# Reading a minibinder interface with N-acetylglutamate synthase

The target, from bacterial N-acetylglutamate synthase: MEHNLDGLRMNATSTSANGVVNAETVFEFHQEGDAVWASYAGGFIQYGFLVGTIEGNALQFKYCQRQNDGVLDGGSSVGEVQRNDGRTRIIERFDWASREGGGENIFEEIDDT

The starting minibinder, 71 residues long: ESDLEELEEELEELLDELEEEDPRFREMVREAFDLLKSIMNKSDKKSSRRLAKAYKQFRKFLKAFVEARRR

Predicted starting complex, target first:
């Protein structure tokens, strides 16, 4: 097993200008084998849940969330899991469905709580 | 293992409550639930206990949506 996300608390330290997750959105990750799931909340997210699988450093997941303005959103996403100096980061890439372009979110471990 | 079956039935009921409100969102939630069920079905008994936590977290998530939508 190359990566283990179990027990990690992460936030989005870099987001697209149009992204809804940010550093205040705390993701609590769990993993069992190649299965990954997380709950998240904070910032513009009232509550959210994701579940997916990881193969090597490739994370694929489905997510669903309610935002502070009452908007309900969900979909699929992909991420690249990296480990540098004993710390995990996830680079999530997405494409906009309703407009041109795309973006990325970078998630990093939260140092202190 | 009957506790896991009860959790799955409860999740199905919560998903059914979402059916009338937002069909697109309900489908996205169902896809996530189906993926979680698929993972659970492949698991041995030890992994199943850990994955039951995922079911409970998903249940908490769905209950929050159902409660908010009924307003």
């Amino acid at each position: 097993m190359e990566h283990n996300l179990d027990g990690l608390r992460m936030n989005a330290t870099s987001t697209s200008a149009n992204g809804v997750v940010n550093a205040e959105t705390v993701f609590e990750f769990h993993q069992e084998g190649d299965a990954v799931w997380a709950s998240y909340a904070g910032g513009f997210i009232q509550y959210g849940f994701l579940v997916g699988t990881i193969e090597g450093n490739a994370l694929q997941f489905k997510y669903c969330q309610r935002q502070n303005d009452g908007v309900l959103d969900g979909g699929s996403s992909v991420g690249e899991v990296q480990r540098n100096d004993g710390r995990t980061r996830i680079i999530e890439r997405f494409d906009w469905a309703s407009r041109e372009g795309g973006g990325e979110n970078i998630f990093e471990e939260i140092d202190d709580t | 293992e009957s506790d896991l079956e009860e959790l799955e039935e409860e999740l199905e009921e919560l998903l059914d409550e979402l059916e009338e409100e937002d069909p697109r969102f309900r489908e996205m939630v169902r896809e996530a639930f189906d993926l979680l069920k698929s993972i659970m079905n492949k698991s041995d008994k030890k992994s199943s206990r850990r994955l039951a936590k995922a079911y409970k977290q998903f249940r908490k998530f769905l209950k929050a949506f159902v409660e908010a939508r009924r307003r």

The site is mostly a face of β-strands, covered by the binder's helices 2 and 3. Target residues Trp37, Tyr47, Phe49, Val51, Cys64 and Leu72 offer nonpolar surface, among charged ones such as Glu32, Lys62 and Arg66.

All structures here are computer models, and every outcome is predicted from them, not measured. Each mutant is compared with the reference, the best design so far, which is initially the starting sequence.

## Arg69Met

Q: What does Arg69Met do near the end of the binder's helix 3?

A: Predicted affinity is essentially unchanged. Arginine has no steady contact with the target, and methionine only grazes target Leu72.

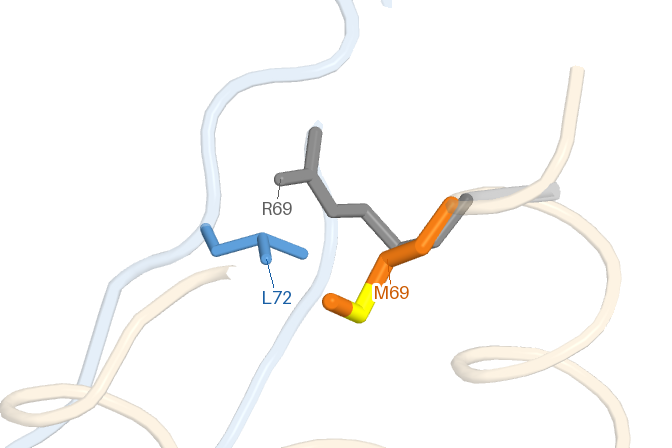
Arg69Met near target Leu72, with the old side chain gray, the new one orange and target residues blue. In every panel, a dashed line is a polar contact in that particular model; the discussion ignores those that don't recur across predictions.

## Phe25Val

Q: How does Phe25Val fare in helix 2?

A: It scores level with the reference. Phenylalanine lies against target Cys64, Leu72 and Asp73, while the smaller valine keeps only Leu72. Other contacts shift, and binder Phe61 now reaches Leu72, which may compensate.

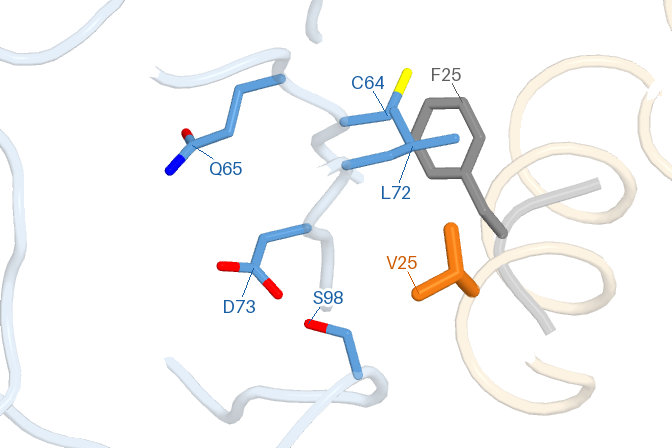
Phe25Val with target Cys64, Leu72 and Asp73.

## Glu31Met

Q: What follows when Glu31Met removes a charge from helix 2?

A: Predicted binding holds steady. The salt bridge to target Lys62 disappears, but methionine still rests against that lysine, suggesting that the charge pair adds little.

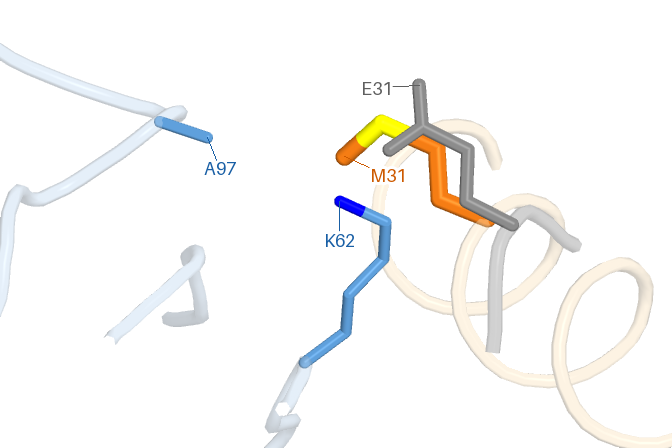
Glu31Met with target Lys62 and Ala97.

## Arg69Gly

Q: And if Arg69Gly removes a side chain altogether?

A: The mutant scores about the same. Neither residue holds a steady contact with the target, so there is apparently little to lose.

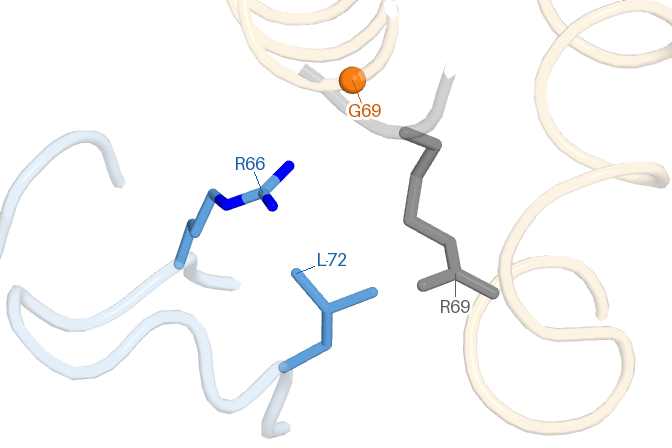
Arg69Gly near target Arg66 and Leu72.

## Ala54Met

Q: What comes of Ala54Met, midway along helix 3?

A: Predicted affinity stays where it was. Methionine keeps alanine's contact with target Trp37 and adds target Val51, but binder Leu51 loses Trp37, perhaps an even trade.

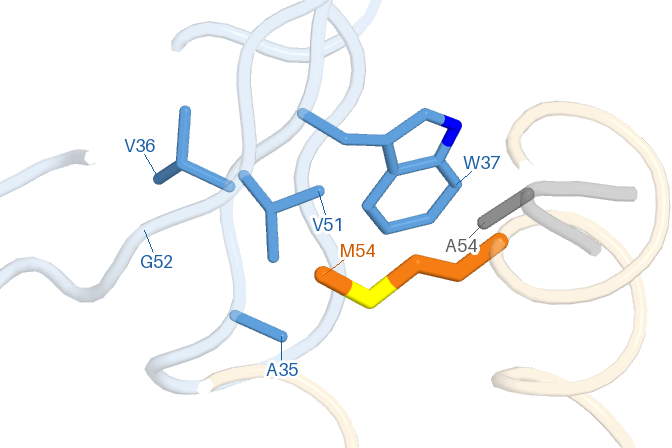
Ala54Met with target Trp37 and Val51.

## Ala68Val

Q: How does the binder respond to Ala68Val, late in helix 3?

A: Predicted binding is much the same. Valine, like alanine, only brushes target Arg66.

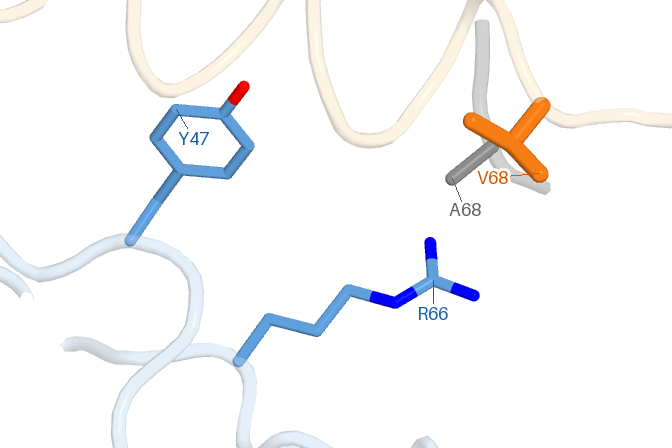
Ala68Val near target Tyr47 and Arg66.

## Leu36Asn

Q: What happens with Leu36Asn in helix 2?

A: It scores far below the reference. Leucine sits against target Val51, a natural hydrophobic pairing that a polar amide would serve poorly. The mutant cannot be placed confidently on the target, so that explanation remains an inference.

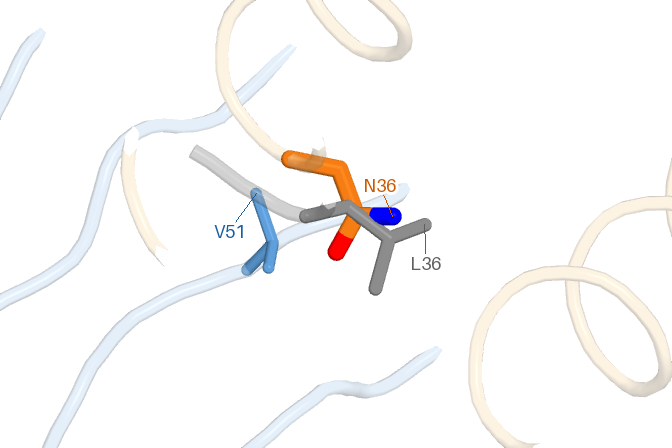
Leu36Asn with target Val51.

## Ala68Leu

Q: Where does Ala68Leu leave the design?

A: Predicted affinity is about equal to the reference's. Leucine settles against target Arg66, which alanine only skims, yet the added contact brings no evident benefit.

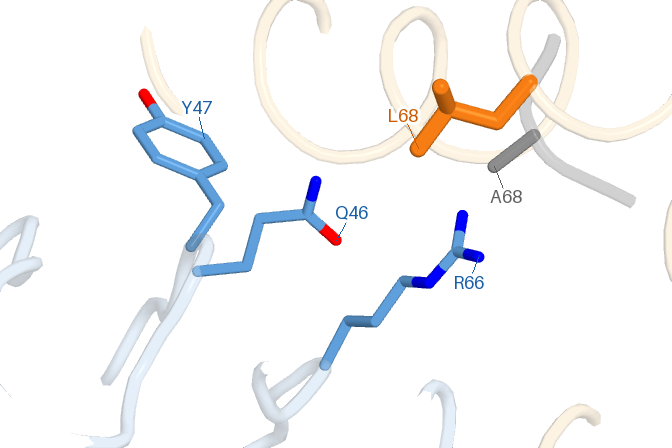
Ala68Leu with target Gln46, Tyr47 and Arg66.

## Phe65Val

Q: What is the effect of Phe65Val in helix 3?

A: Predicted binding is stronger, and this mutant becomes the reference. Phenylalanine contacts target Gln65, Arg66 and Leu72. Valine lies against target Tyr47 instead, and binder Ala68 now meets Arg66. The smaller side chain may let this end of the helix seat more closely.

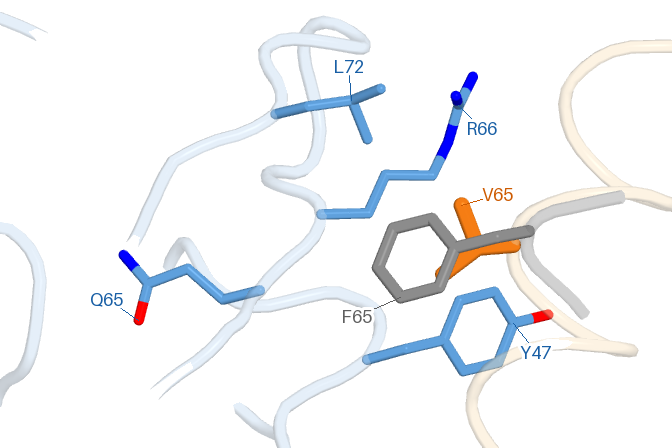
Phe65Val with target Tyr47, Gln65, Arg66 and Leu72.

## Leu35Asn

Q: How does Leu35Asn in helix 2 compare?

A: Predicted affinity is lower. Leucine rests on target Val51 and Lys62, whereas asparagine hardly reaches them or Gly52, and binder Glu31 also loses its packing against Lys62. A short polar group probably covers this greasy patch poorly.

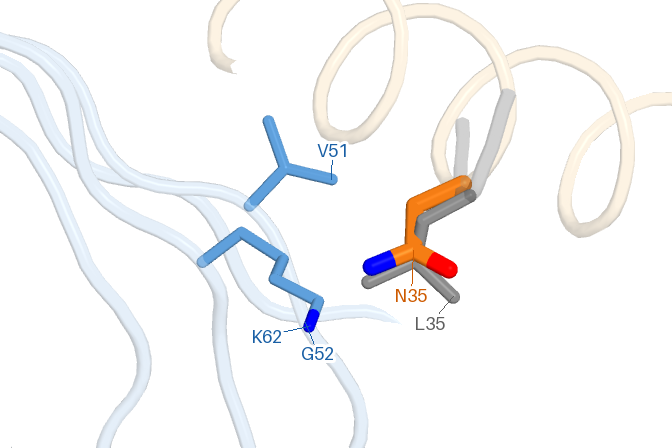
Leu35Asn with target Val51, Gly52 and Lys62.

## Arg50Phe

Q: What does Arg50Phe bring to helix 3?

A: It scores on a par with the reference. Arginine's salt bridge to target Glu32 gives way to a ring spread over target His30, Gln31, Glu32, Ala35 and Trp37. Binder Lys46 gains a salt bridge to target Asp34, while binder Ser47 and Leu51 lose packing on Glu32. These exchanges may cancel.

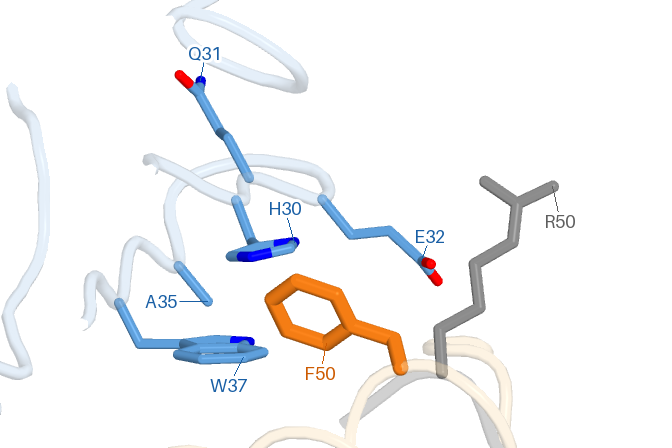
Arg50Phe with target His30, Glu32 and Trp37.

## Ala54Tyr

Q: What about Ala54Tyr, an aromatic ring in place of a methyl group?

A: Predicted binding is weaker. Both residues touch target Trp37, but although some contacts form elsewhere, binder Gln57 loses its hydrogen bond to target His30, and binder Arg50 and Leu51 lose packing on target Glu32. The rigid ring may displace its neighbors more than flexible methionine does.

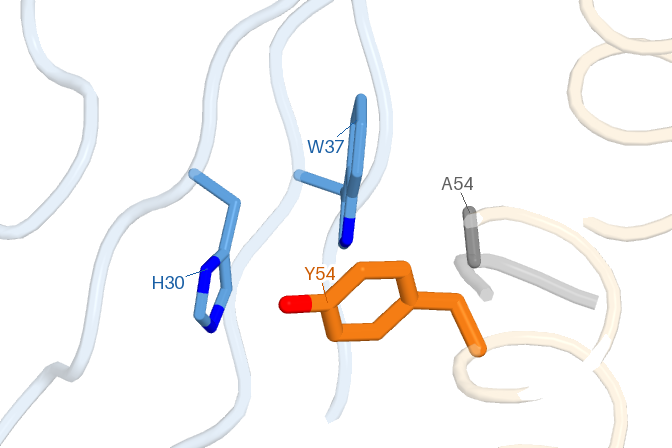
Ala54Tyr with target His30 and Trp37.

## Val29Asn

Q: How does Val29Asn play out in helix 2?

A: It scores above the reference and takes its place, with Phe65Val retained. Asparagine contacts target Cys64 just as valine does, and binder Phe25 gains target Gln65. A subtle repacking may help, though the contacts do not explain why an amide is favored.

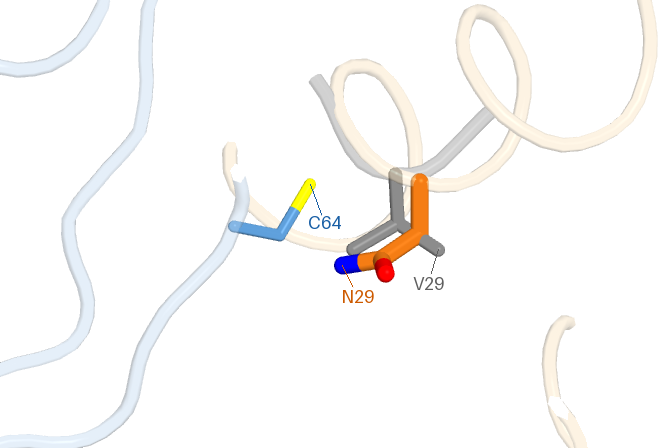
Val29Asn with target Cys64.

## Phe61His

Q: What results from Phe61His, one ring for another in helix 3?

A: Predicted affinity is far lower. Phenylalanine spans target Tyr47, Gly48, Phe49, Cys64 and Gln65. Histidine keeps only Phe49 and Cys64, and binder Val65 loses Tyr47. The smaller, more polar ring probably fails to fill this largely hydrophobic hollow.

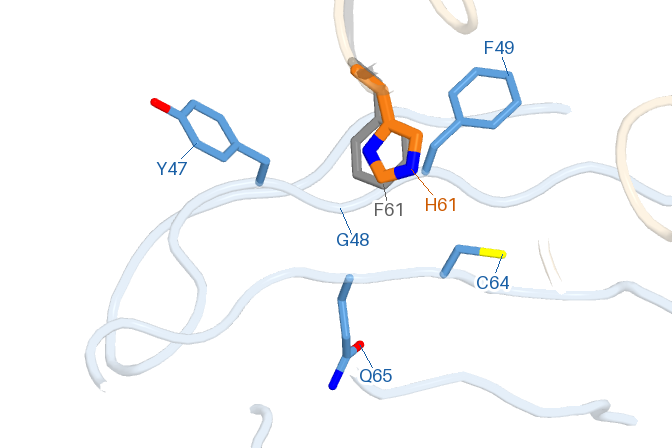
Phe61His with target Tyr47, Gly48, Phe49, Cys64 and Gln65.

## Arg50Met

Q: How does the uncharged chain of Arg50Met do?

A: Predicted binding barely moves. Methionine still touches target Glu32 but gives up arginine's salt bridges to target Asp6 and Glu32 and its hydrogen bond to the backbone of target Gln31. As with phenylalanine here, the charge seems dispensable.

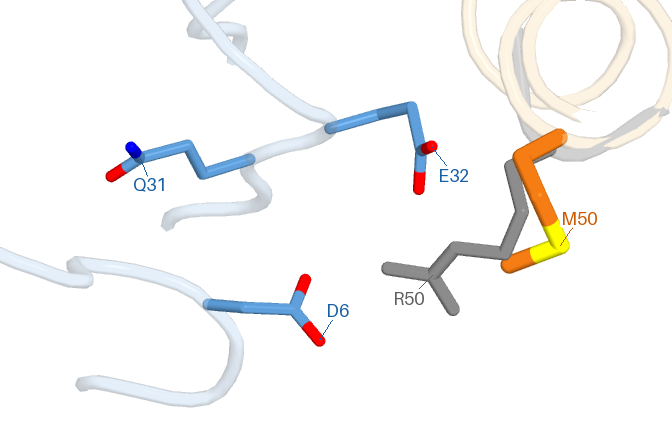
Arg50Met with target Asp6, Gln31 and Glu32.

## Arg69Tyr

Q: What difference, if any, does Arg69Tyr make?

A: The mutant scores alongside the reference. Arginine now just grazes target Leu72, and tyrosine finds no steady partner.

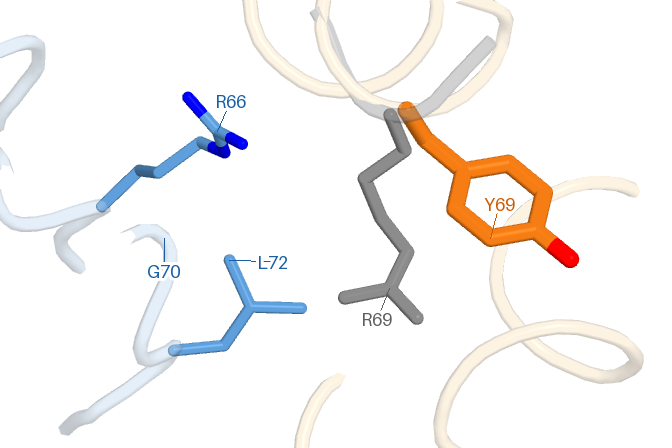
Arg69Tyr near target Arg66, Gly70 and Leu72.

## Arg69Ile

Q: And Arg69Ile, at the same position?

A: Predicted affinity is higher, and the change joins Val29Asn/Phe65Val in the reference. Isoleucine nestles against target Leu72, a hydrophobic contact that arginine, methionine, glycine and tyrosine do not establish. Its compact, branched shape may be the reason, although methionine and glycine were tested only on the starting design.

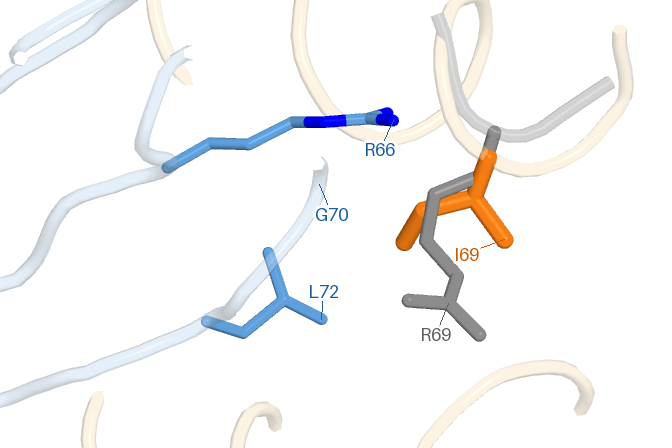
Arg69Ile with target Arg66, Gly70 and Leu72.

## Asn29Arg

Q: Back in helix 2, what does Asn29Arg do?

A: It scores below the reference. Arginine still touches target Cys64, but binder Phe25, Met28 and Ile69 lose target Gln65, Ser98 and Leu72, respectively. The long, charged chain may unsettle packing that accommodates the smaller valine and asparagine.

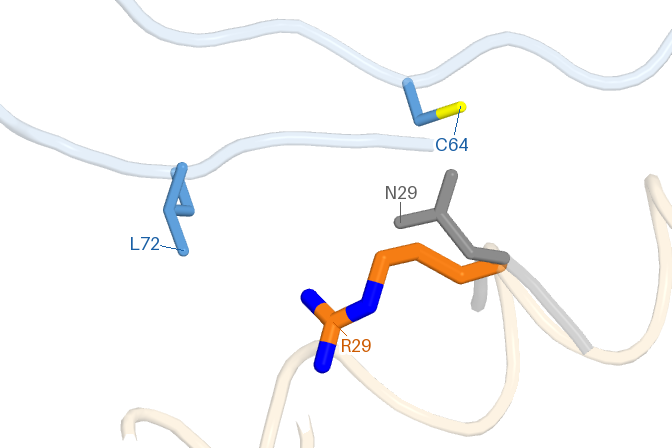
Asn29Arg with target Cys64 and Leu72.

## Ala54Met, on the current reference

Q: How does Ala54Met behave alongside Val29Asn/Phe65Val/Arg69Ile?

A: Predicted affinity is again about unchanged. Methionine contacts target Trp37, as alanine does, while binder Ser47 loses packing on target Glu32. The extra length seems to offer nothing.

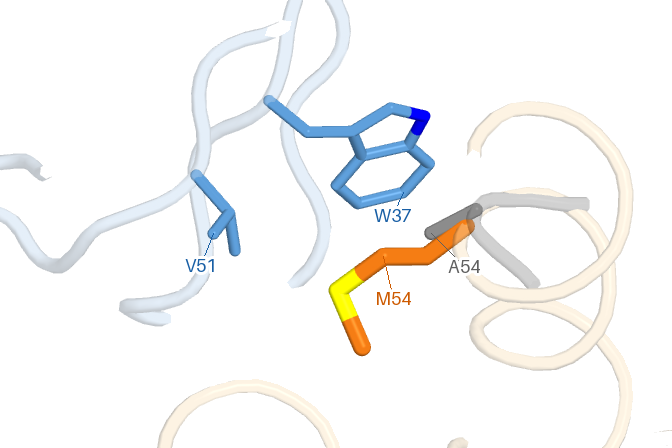
Ala54Met with target Trp37 and Val51.

## The resulting design

The best design is Val29Asn/Phe65Val/Arg69Ile. Its predicted binding is far stronger than the starting design's, and its interface is modelled with confidence.

Its sequence: ESDLEELEEELEELLDELEEEDPRFREMNREAFDLLKSIMNKSDKKSSRRLAKAYKQFRKFLKAVVEAIRR

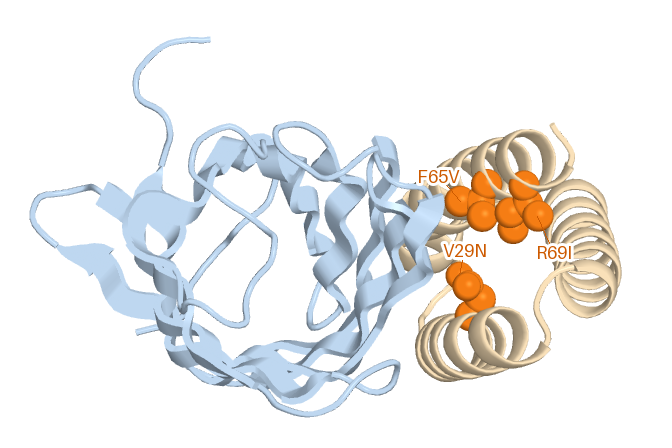
The whole final complex, with the target pale blue, the binder pale orange and the side chains that differ from the start as orange spheres.

## What this target wants from a binder

The predictions favor a hydrophobic core: binder Phe61 across target Tyr47, Phe49 and Cys64, and binder Leu35 and Leu36 over target Val51. Polar replacements at these positions all weaken predicted binding, most severely at 36 and 61.

Around that core, fit appears to matter more than size. The models prefer valine at binder position 65, beside target Tyr47, isoleucine at 69, against target Leu72, and asparagine at 29, next to target Cys64. Alanine suffices at binder position 54, facing target Trp37, and methionine is tolerated there.

Binder positions 25, 31, 50 and 68 accept the changes tried, and the salt bridges from 31 and 50 each seem optional. The predictions argue against putting polar groups in the core, and against bulky residues such as tyrosine at 54 or arginine at 29, which keep their own contact while their neighbors lose some of theirs.